Mutating a helical minibinder against the copper resistance protein CopC

The target was CopC, a copper resistance protein from Alphaproteobacteria, and the sequence used may be a single domain of it. The site was a face of beta strands with a short loop at one edge.

Target sequence: MLKSLIVAFSLLAAGPALAQHAHGAQKGPNGGPLEDVAGVHAELVVSGETLTFHVVDEAGKPVDTAGFTGSAMLASGADRKTIQLTAGGQTLAGTAPSTIVKGTAVTLLIKTPAGKSGQAKFTTP

Starting binder, 88 residues: SLVSDVLAFAKAYAMYIEGSSLEEQKKLIKNLIENVQDMLEDYGDEGSPDKKAIKVILKAVKEKTDKSDNILYYLKAFIKALKILKAQ

Predicted starting complex, target first:
């Protein structure tokens, strides 16, 4: 039982694990910047006015974000905005008041259902 | 306005500092202080009374939170000072 799981686990981990050990200039599966926050990894994807954070665990497995609280604080020059994020299954997402330009500084704040909080900083691609 | 933007940031951080471990609170308050410093540097009106007031209040919050583990207390004091500044 356990010996068979260890061999199968090793084979399964080889494929998906390759993506998770490139932590230098880390990019997620969707090509967005990936950062550690509150014990999970968050990948930022920007489309127009929409900020989406794809949440995965240390092994790269998607995390159910039900019960997460999230905020994103955007800074572009002197312009500052705070957006509340909504859980979307495996994402935290929100809409900015205007199109999000490349190079916008984003601070993500997250609180998990267990009460663990953290922050991560991104620059929008 | 500058005061409204700083107040919004401070309120957001309070939501995440409350109930967090002391280690997390220290990281979050340091980041808030840095973000507000950046907001002040980006604000171009050097003669602004609001900018000057926020600088003074922020320096006091930084000094207190460097010396005390009661991070949430001083963050709430910062928020109260900002509300008073906004109301004048």
């Amino acid at each position: 039982m356990l010996k068979s799981l260890i061999v199968a686990f090793s084979l399964l981990a080889a494929g998906p694990a390759l993506a998770q050990h490139a932590h230098g200039a880390q990019k997620g599966p969707n090509g967005g910047p990936l950062e550690d926050v509150a014990g999970v990894h968050a990948e930022l994807v920007v489309s127009g006015e929409t900020l989406t954070f794809h949440v995965v665990d240390e092994a790269g497995k998607p995390v159910d974000t039900a019960g997460f609280t999230g905020s994103a604080m955007l800074a572009s020059g002197a312009d500052r905005k705070t957006i509340q994020l909504t859980a979307g299954g495996q994402t935290l997402a929100g809409t900015a008041p205007s199109t999000i330009v490349k190079g916008t500084a984003v601070t993500l704040l997250i609180k998990t259902p267990a009460g663990k909080s953290g922050q991560a900083k991104f620059t929008t691609p | 306005s500058l005061v409204s933007d700083v107040l919004a940031f401070a309120k957001a951080y309070a939501m995440y500092i409350e109930g967090s471990s002391l280690e997390e609170q220290k990281k979050l308050i340091k980041n808030l202080i840095e973000n507000v410093q950046d907001m002040l540097e980006d604000y171009g009106d050097e003669g602004s009374p609001d900018k000057k007031a926020i600088k003074v209040i922020l320096k006091a919050v930084k000094e207190k939170t460097d010396k005390s583990d009661n991070i949430l207390y001083y963050l709430k004091a910062f928020i109260k000072a900002l509300k008073i500044l906004k109301a004048q």

All structures and binding effects here were computed rather than measured, and the predictions may be mistaken.

At the start, the binder's first helix laid F9, Y13 and Y16 across the strands around target M73 and L109. The following loop met target K111 and S117, and the second helix reached target Q119, K121 and R80. Each trial was built on the best design so far and compared with it, and mutations were kept only where stated.

Trial 1 paired Y13Q with N35T, and predicted affinity fell steeply. Y13 had rested on target M73 and L109, while N35, in the second helix, only grazed target K121. The variant had no reliable bound model. Uncovering the hydrophobic patch was a plausible cause, but the two mutations could not be separated.

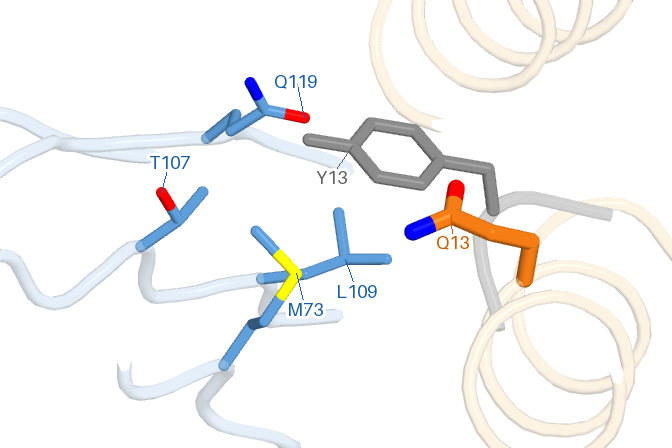
Y13Q near target M73, T107, L109 and Q119, with the old side chain gray, the new one orange and target residues blue. Here and below, any dashes link polar atoms that lie close in one sampled model; the text counts only contacts that most of the models share.

In trial 2, D5N in the first helix did not appreciably alter predicted affinity. Both side chains only brushed target R80, so the negative charge apparently contributed little in this design.

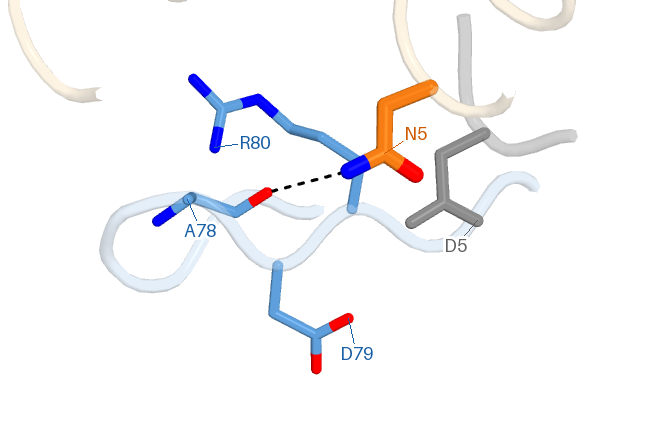
D5N beside target A78, D79 and R80.

In trial 3, F9S with Y16R seemed, by prediction, very unfavorable to binding. F9 had leaned on target M73 and R80. Y16 had lain across target T69 to S71 and L109 to K111, hydrogen bonding to the side chain and backbone of S71. No dependable pose emerged. Serine offers little packing surface, and arginine would put a positive charge near target K111, so either could have hurt.

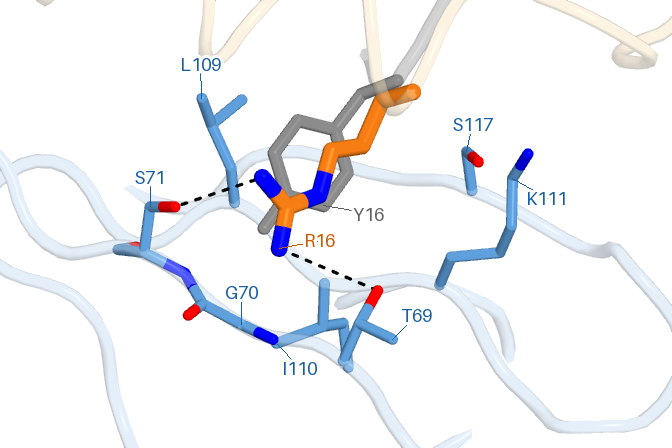
Y16R among target T69, S71, L109 and K111.

In trial 4, Y16F alone was predicted to weaken binding. Phenylalanine keeps the ring but lacks the hydroxyl that bonded to target S71. The variant could not be placed with confidence, but the result suggested that this polar attachment mattered.

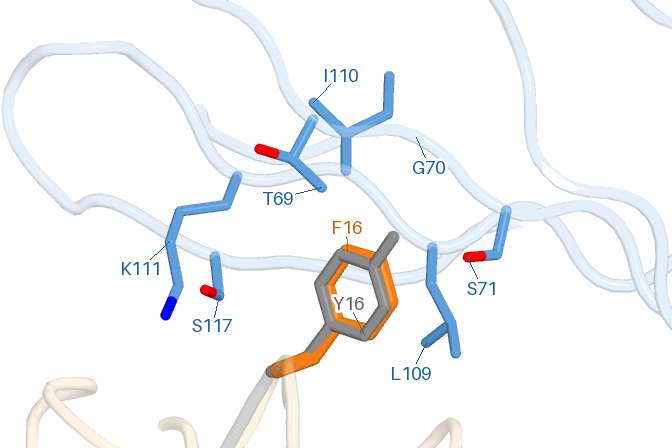
Y16F overlaid on the earlier design's pose, near target S71, L109 and K111.

The mutation in trial 5 was E24D, in the second helix, and the predicted hold on the target was much tighter. Glutamate had only skimmed target K116 and S117. Aspartate, one methylene shorter, sat against S117 and hydrogen bonded to its backbone. Elsewhere, binder D5 settled against target R80, binder L28 against target G118, and binder N35 bonded to target Q119. The shorter side chain probably let the whole binder seat better. E24D was carried forward.

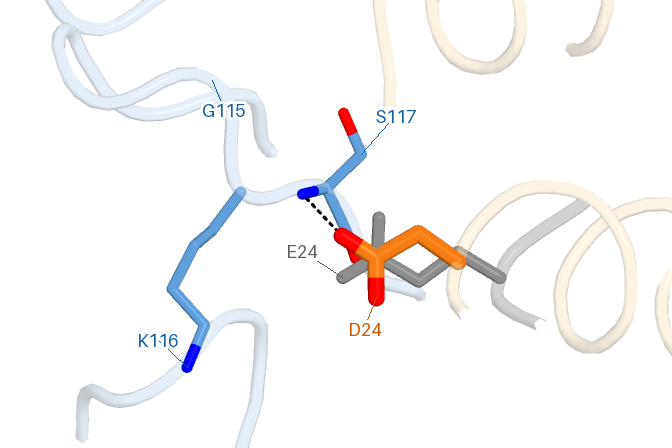
E24D beside target G115, K116 and S117.

With E18W and S20H in trial 6, the binder was expected to bind far less avidly. Both sit in the loop after the first helix, where the E18 backbone had bonded to target K111 and S20 to target S117. No trustworthy complex resulted. The bulkier side chains may have distorted this close approach.

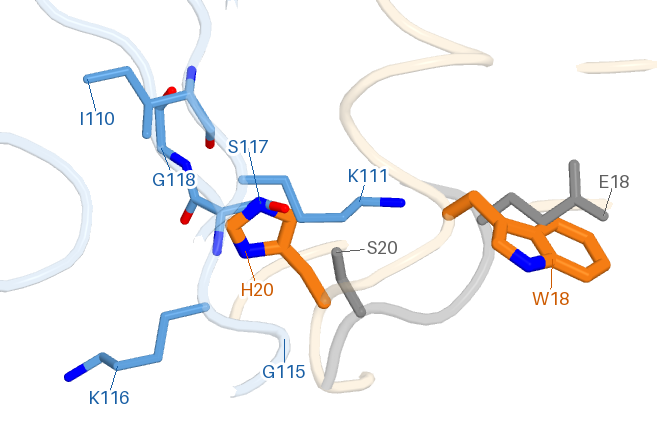
S20H and E18W overlaid on the earlier design's pose, near target K111, K116 and S117.

When D24E and L28F were made in trial 7, computed affinity dropped sharply. Glutamate gave up the bond to the target S117 backbone. F28, in the second helix, spread over target L109, S117 and G118, where leucine had met only G118. Undoing E24D could explain the loss by itself, and the wider packing did not make up for it.

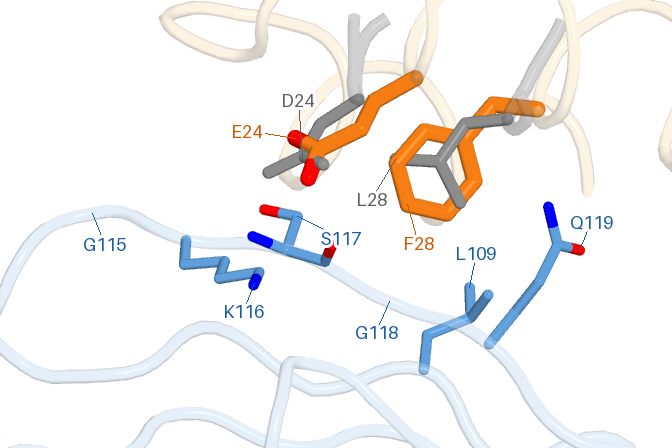
L28F and D24E near target L109, S117 and G118.

In trial 8, D24T with M39D greatly decreased modelled affinity. T24 still touched target S117 but lost the backbone bond. D39, in the second helix, kept methionine's contact with target R80 and added a salt bridge. Among other shifts, binder L28 left target G118, and binder N31 replaced N35 in bonding to target Q119. The new charge pair was evidently not enough to rescue the combination.

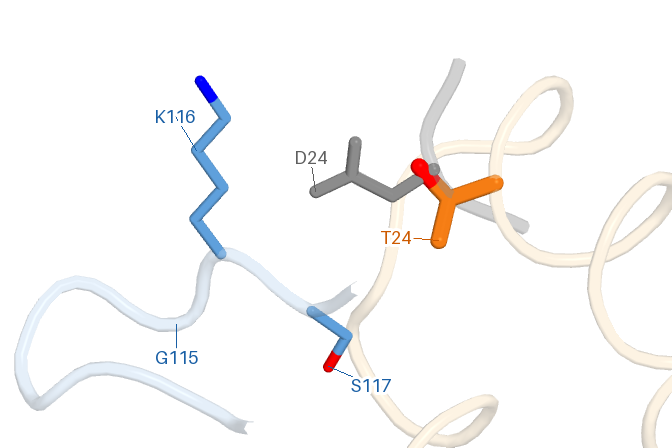
D24T beside target G115, K116 and S117.

In trial 9, G19H with N35H appeared strongly unfavorable to predicted binding. Loop position 19 stayed at the fringe of target G115, while H35 traded asparagine's bonds to target Q119 and K121 for packing and a bond to target T107. That trade may have been poor, or the loop may have needed glycine's flexibility.

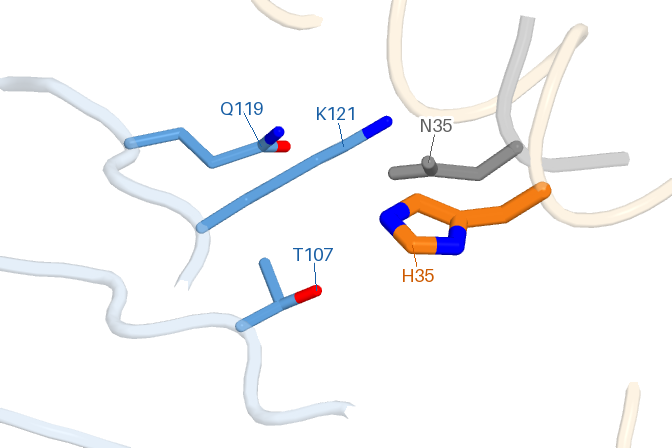
N35H near target T107, Q119 and K121.

In trial 10, Y13F with M39I was predicted to strengthen binding. F13 stayed on target M73 and L109, giving up a bond that tyrosine made to target Q119 in the best design so far. I39 lay against target R80 as methionine had, and binder A12 gained contact with target M73. Position 13 apparently could spare its hydroxyl. Both mutations were kept alongside E24D.

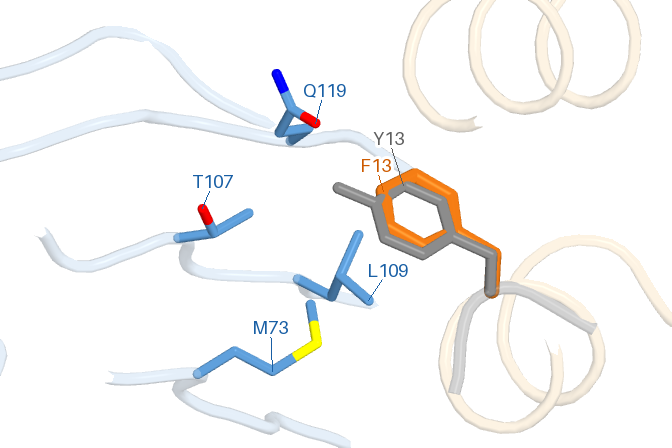
Y13F near target M73, T107, L109 and Q119.

Trial 11 was the reversal I39M, and the predicted hold was looser. This isolated a benefit from isoleucine. Both residues rested on target R80, so the contacts did not explain the difference.

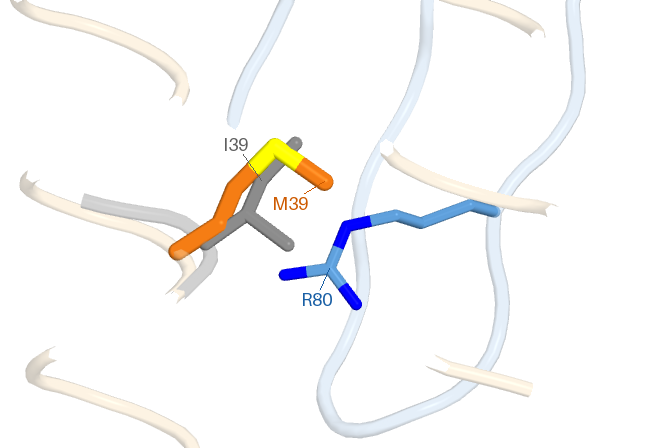
I39M beside target R80.

With F9Y and L28F in trial 12, the binder was expected to bind much less avidly. F9 had contacted target M73, and L28 had fitted against target S117 and G118. The variant lacked a credible pose. Both replacements are larger, so crowding at either position was possible.

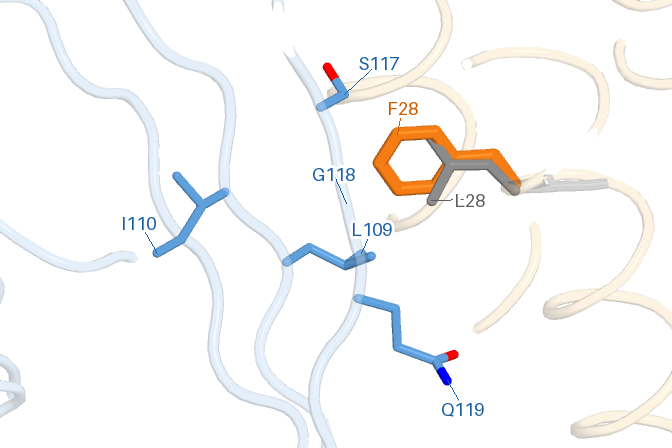
L28F overlaid on the earlier design's pose, near target L109, S117 and G118.

When D24N and L28Q were made in trial 13, predicted affinity plunged. D24 and L28 had together held the target's S117 and G118 stretch, and no reliable binding arrangement was found without them. Asparagine keeps aspartate's size but drops its charge, while glutamine makes a nonpolar contact polar. Either might have been responsible.

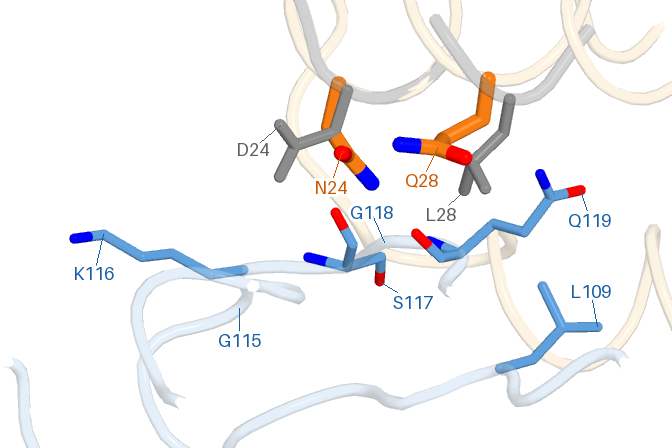
L28Q and D24N overlaid on the earlier design's pose, near target K116, S117 and G118.

In trial 14, A12N in the first helix left computed affinity about the same. Alanine's contact with target M73 gave way to a hydrogen bond with target S71, and binder D5 lost a salt bridge to target R80. The gain and losses may have roughly cancelled.

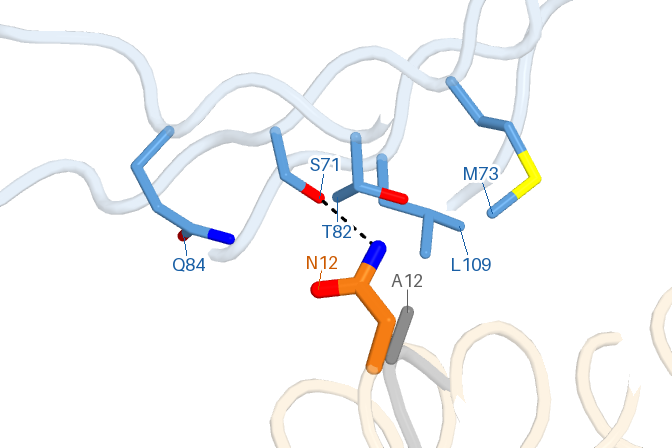
A12N near target S71, M73 and T82.

In trial 15, D24T alone seemed highly unfavorable to predicted binding. Threonine stayed against target S117 without bonding to its backbone, and binder L28 lost its own contact with S117. Together with the glutamate results, this suggested that position 24 needed the hydrogen bond, and that contact alone was insufficient.

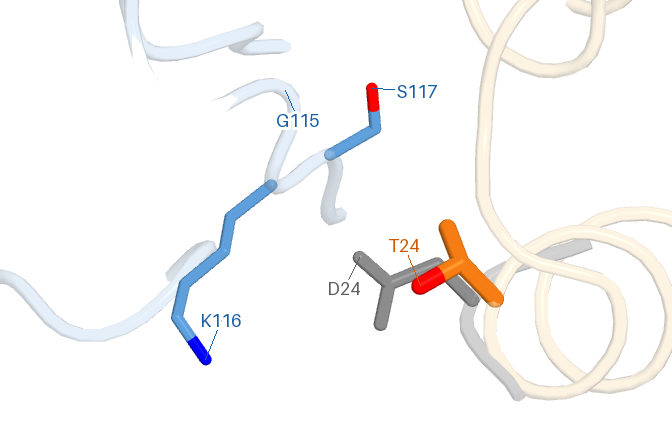
D24T next to target G115, K116 and S117.

In trial 16, Y16N was predicted to leave binding essentially unchanged. Asparagine covered less surface than tyrosine but still touched target L109 and I110, and it bonded to target T69, S71 and the K111 backbone. Binder A12 and F13 came off target M73 as binder I39 reached it. Binder M15 met target Q84, and binder D5 lost its salt bridge. Since phenylalanine had fared worse, hydrogen bonding probably mattered more here than the ring.

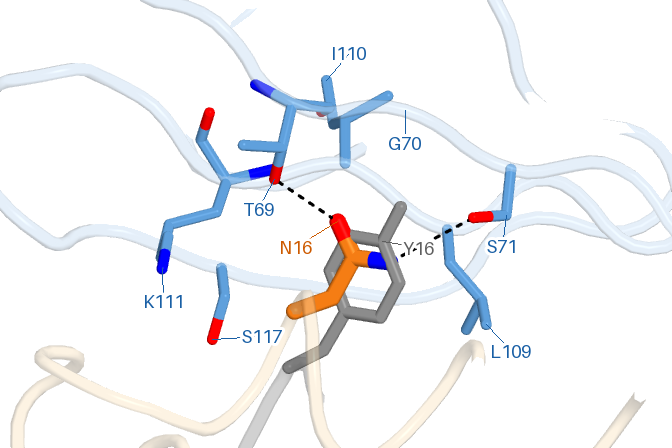
Y16N among target T69, S71, L109 and K111.

The mutations in trial 17 were A12G and F13W, and the modelled hold was far looser. Both original residues had touched target M73, with F13 also on target L109. No convincing pose remained. Glycine tends to destabilize helices and tryptophan may have been too large, but neither was tested alone.

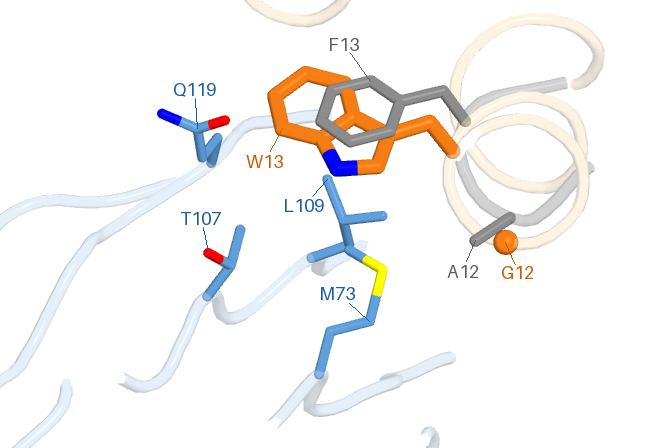
F13W and A12G overlaid on the earlier design's pose, near target M73, L109 and Q119.

With A12M and F13V in trial 18, the binder was expected to bind much as before. Valine left target M73 and scarcely reached L109, but methionine extended over target S71, A72, T82 and L109. Binder D38 gained a salt bridge to target K121, binder D5 lost its bridge to target R80, and binder L28 left target S117. The larger residue at 12 may have compensated for the smaller one at 13.

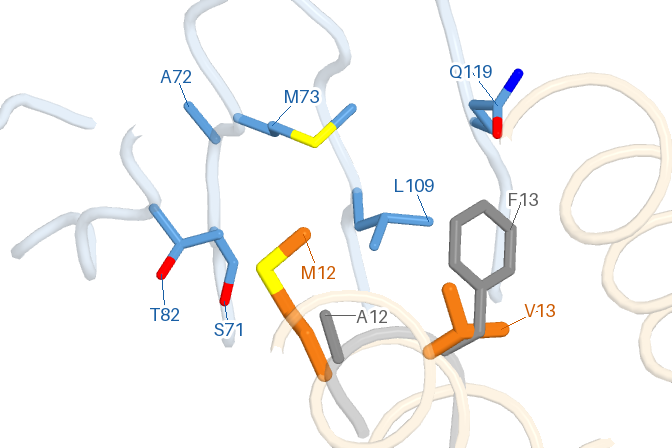
A12M and F13V near target S71, M73, T82 and L109.

When D5N and F9T were made in trial 19, predicted affinity climbed. N5 exchanged aspartate's salt bridge with target R80 for hydrogen bonds to target D79 and the R80 backbone, while the smaller T9 kept contact with target M73. Binder A12 left M73, but binder D42 closed onto target G77 and A78, and binder Y43 onto A78. The pair may have let the binder approach that loop more closely. D5N had been neutral in the starting design and F9T was never tried alone, so neither could take sole credit. Both were kept.

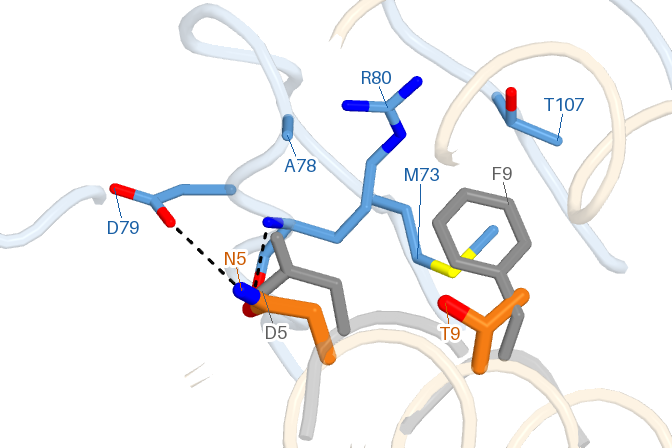
D5N and F9T near target M73, A78, D79 and R80.

The best design overall carried D5N, F9T, Y13F, E24D and M39I. It was predicted to bind far better than the start, with a confidently modelled interface.

Final sequence: SLVSNVLATAKAFAMYIEGSSLEDQKKLIKNLIENVQDILEDYGDEGSPDKKAIKVILKAVKEKTDKSDNILYYLKAFIKALKILKAQ

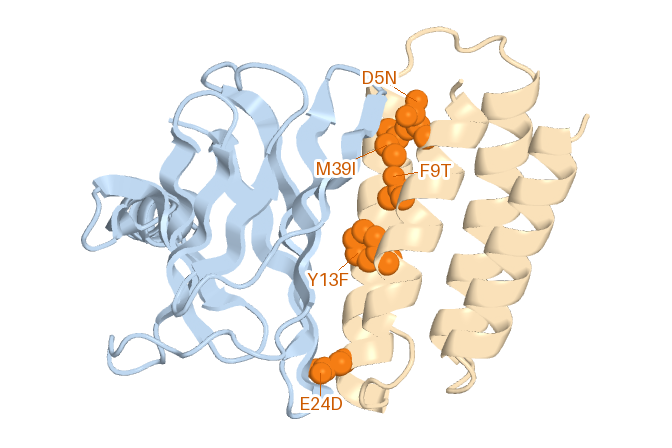
The whole final complex, with the target pale blue, the binder pale orange and side chains that differ from the start as orange spheres.

Overall, the predictions favored a binder that covered target M73 and L109 with nonpolar side chains and surrounded that patch with well-placed hydrogen bonds. The clearest preference was aspartate at binder position 24, bonded to the target S117 backbone. Position 16 did best with tyrosine or asparagine, both able to bond to target S71. Phenylalanine at 13 supplied the nonpolar cover, though methionine at 12 with valine at 13 served about equally. Isoleucine beat methionine at 39 against target R80, and asparagine at 5 with threonine at 9 suited the region around target D79 and M73.

The predictions argued against glutamate or threonine at 24 and phenylalanine at 16. On weaker evidence, from paired mutations only, they favored keeping binder L28 against target S117 and G118, binder N35 bonded to target Q119 and K121, and the binder's loop at 18 to 20 free of added bulk. They likewise cautioned against serine or tyrosine at 9, glycine at 12, glutamine or tryptophan at 13, and arginine at 16.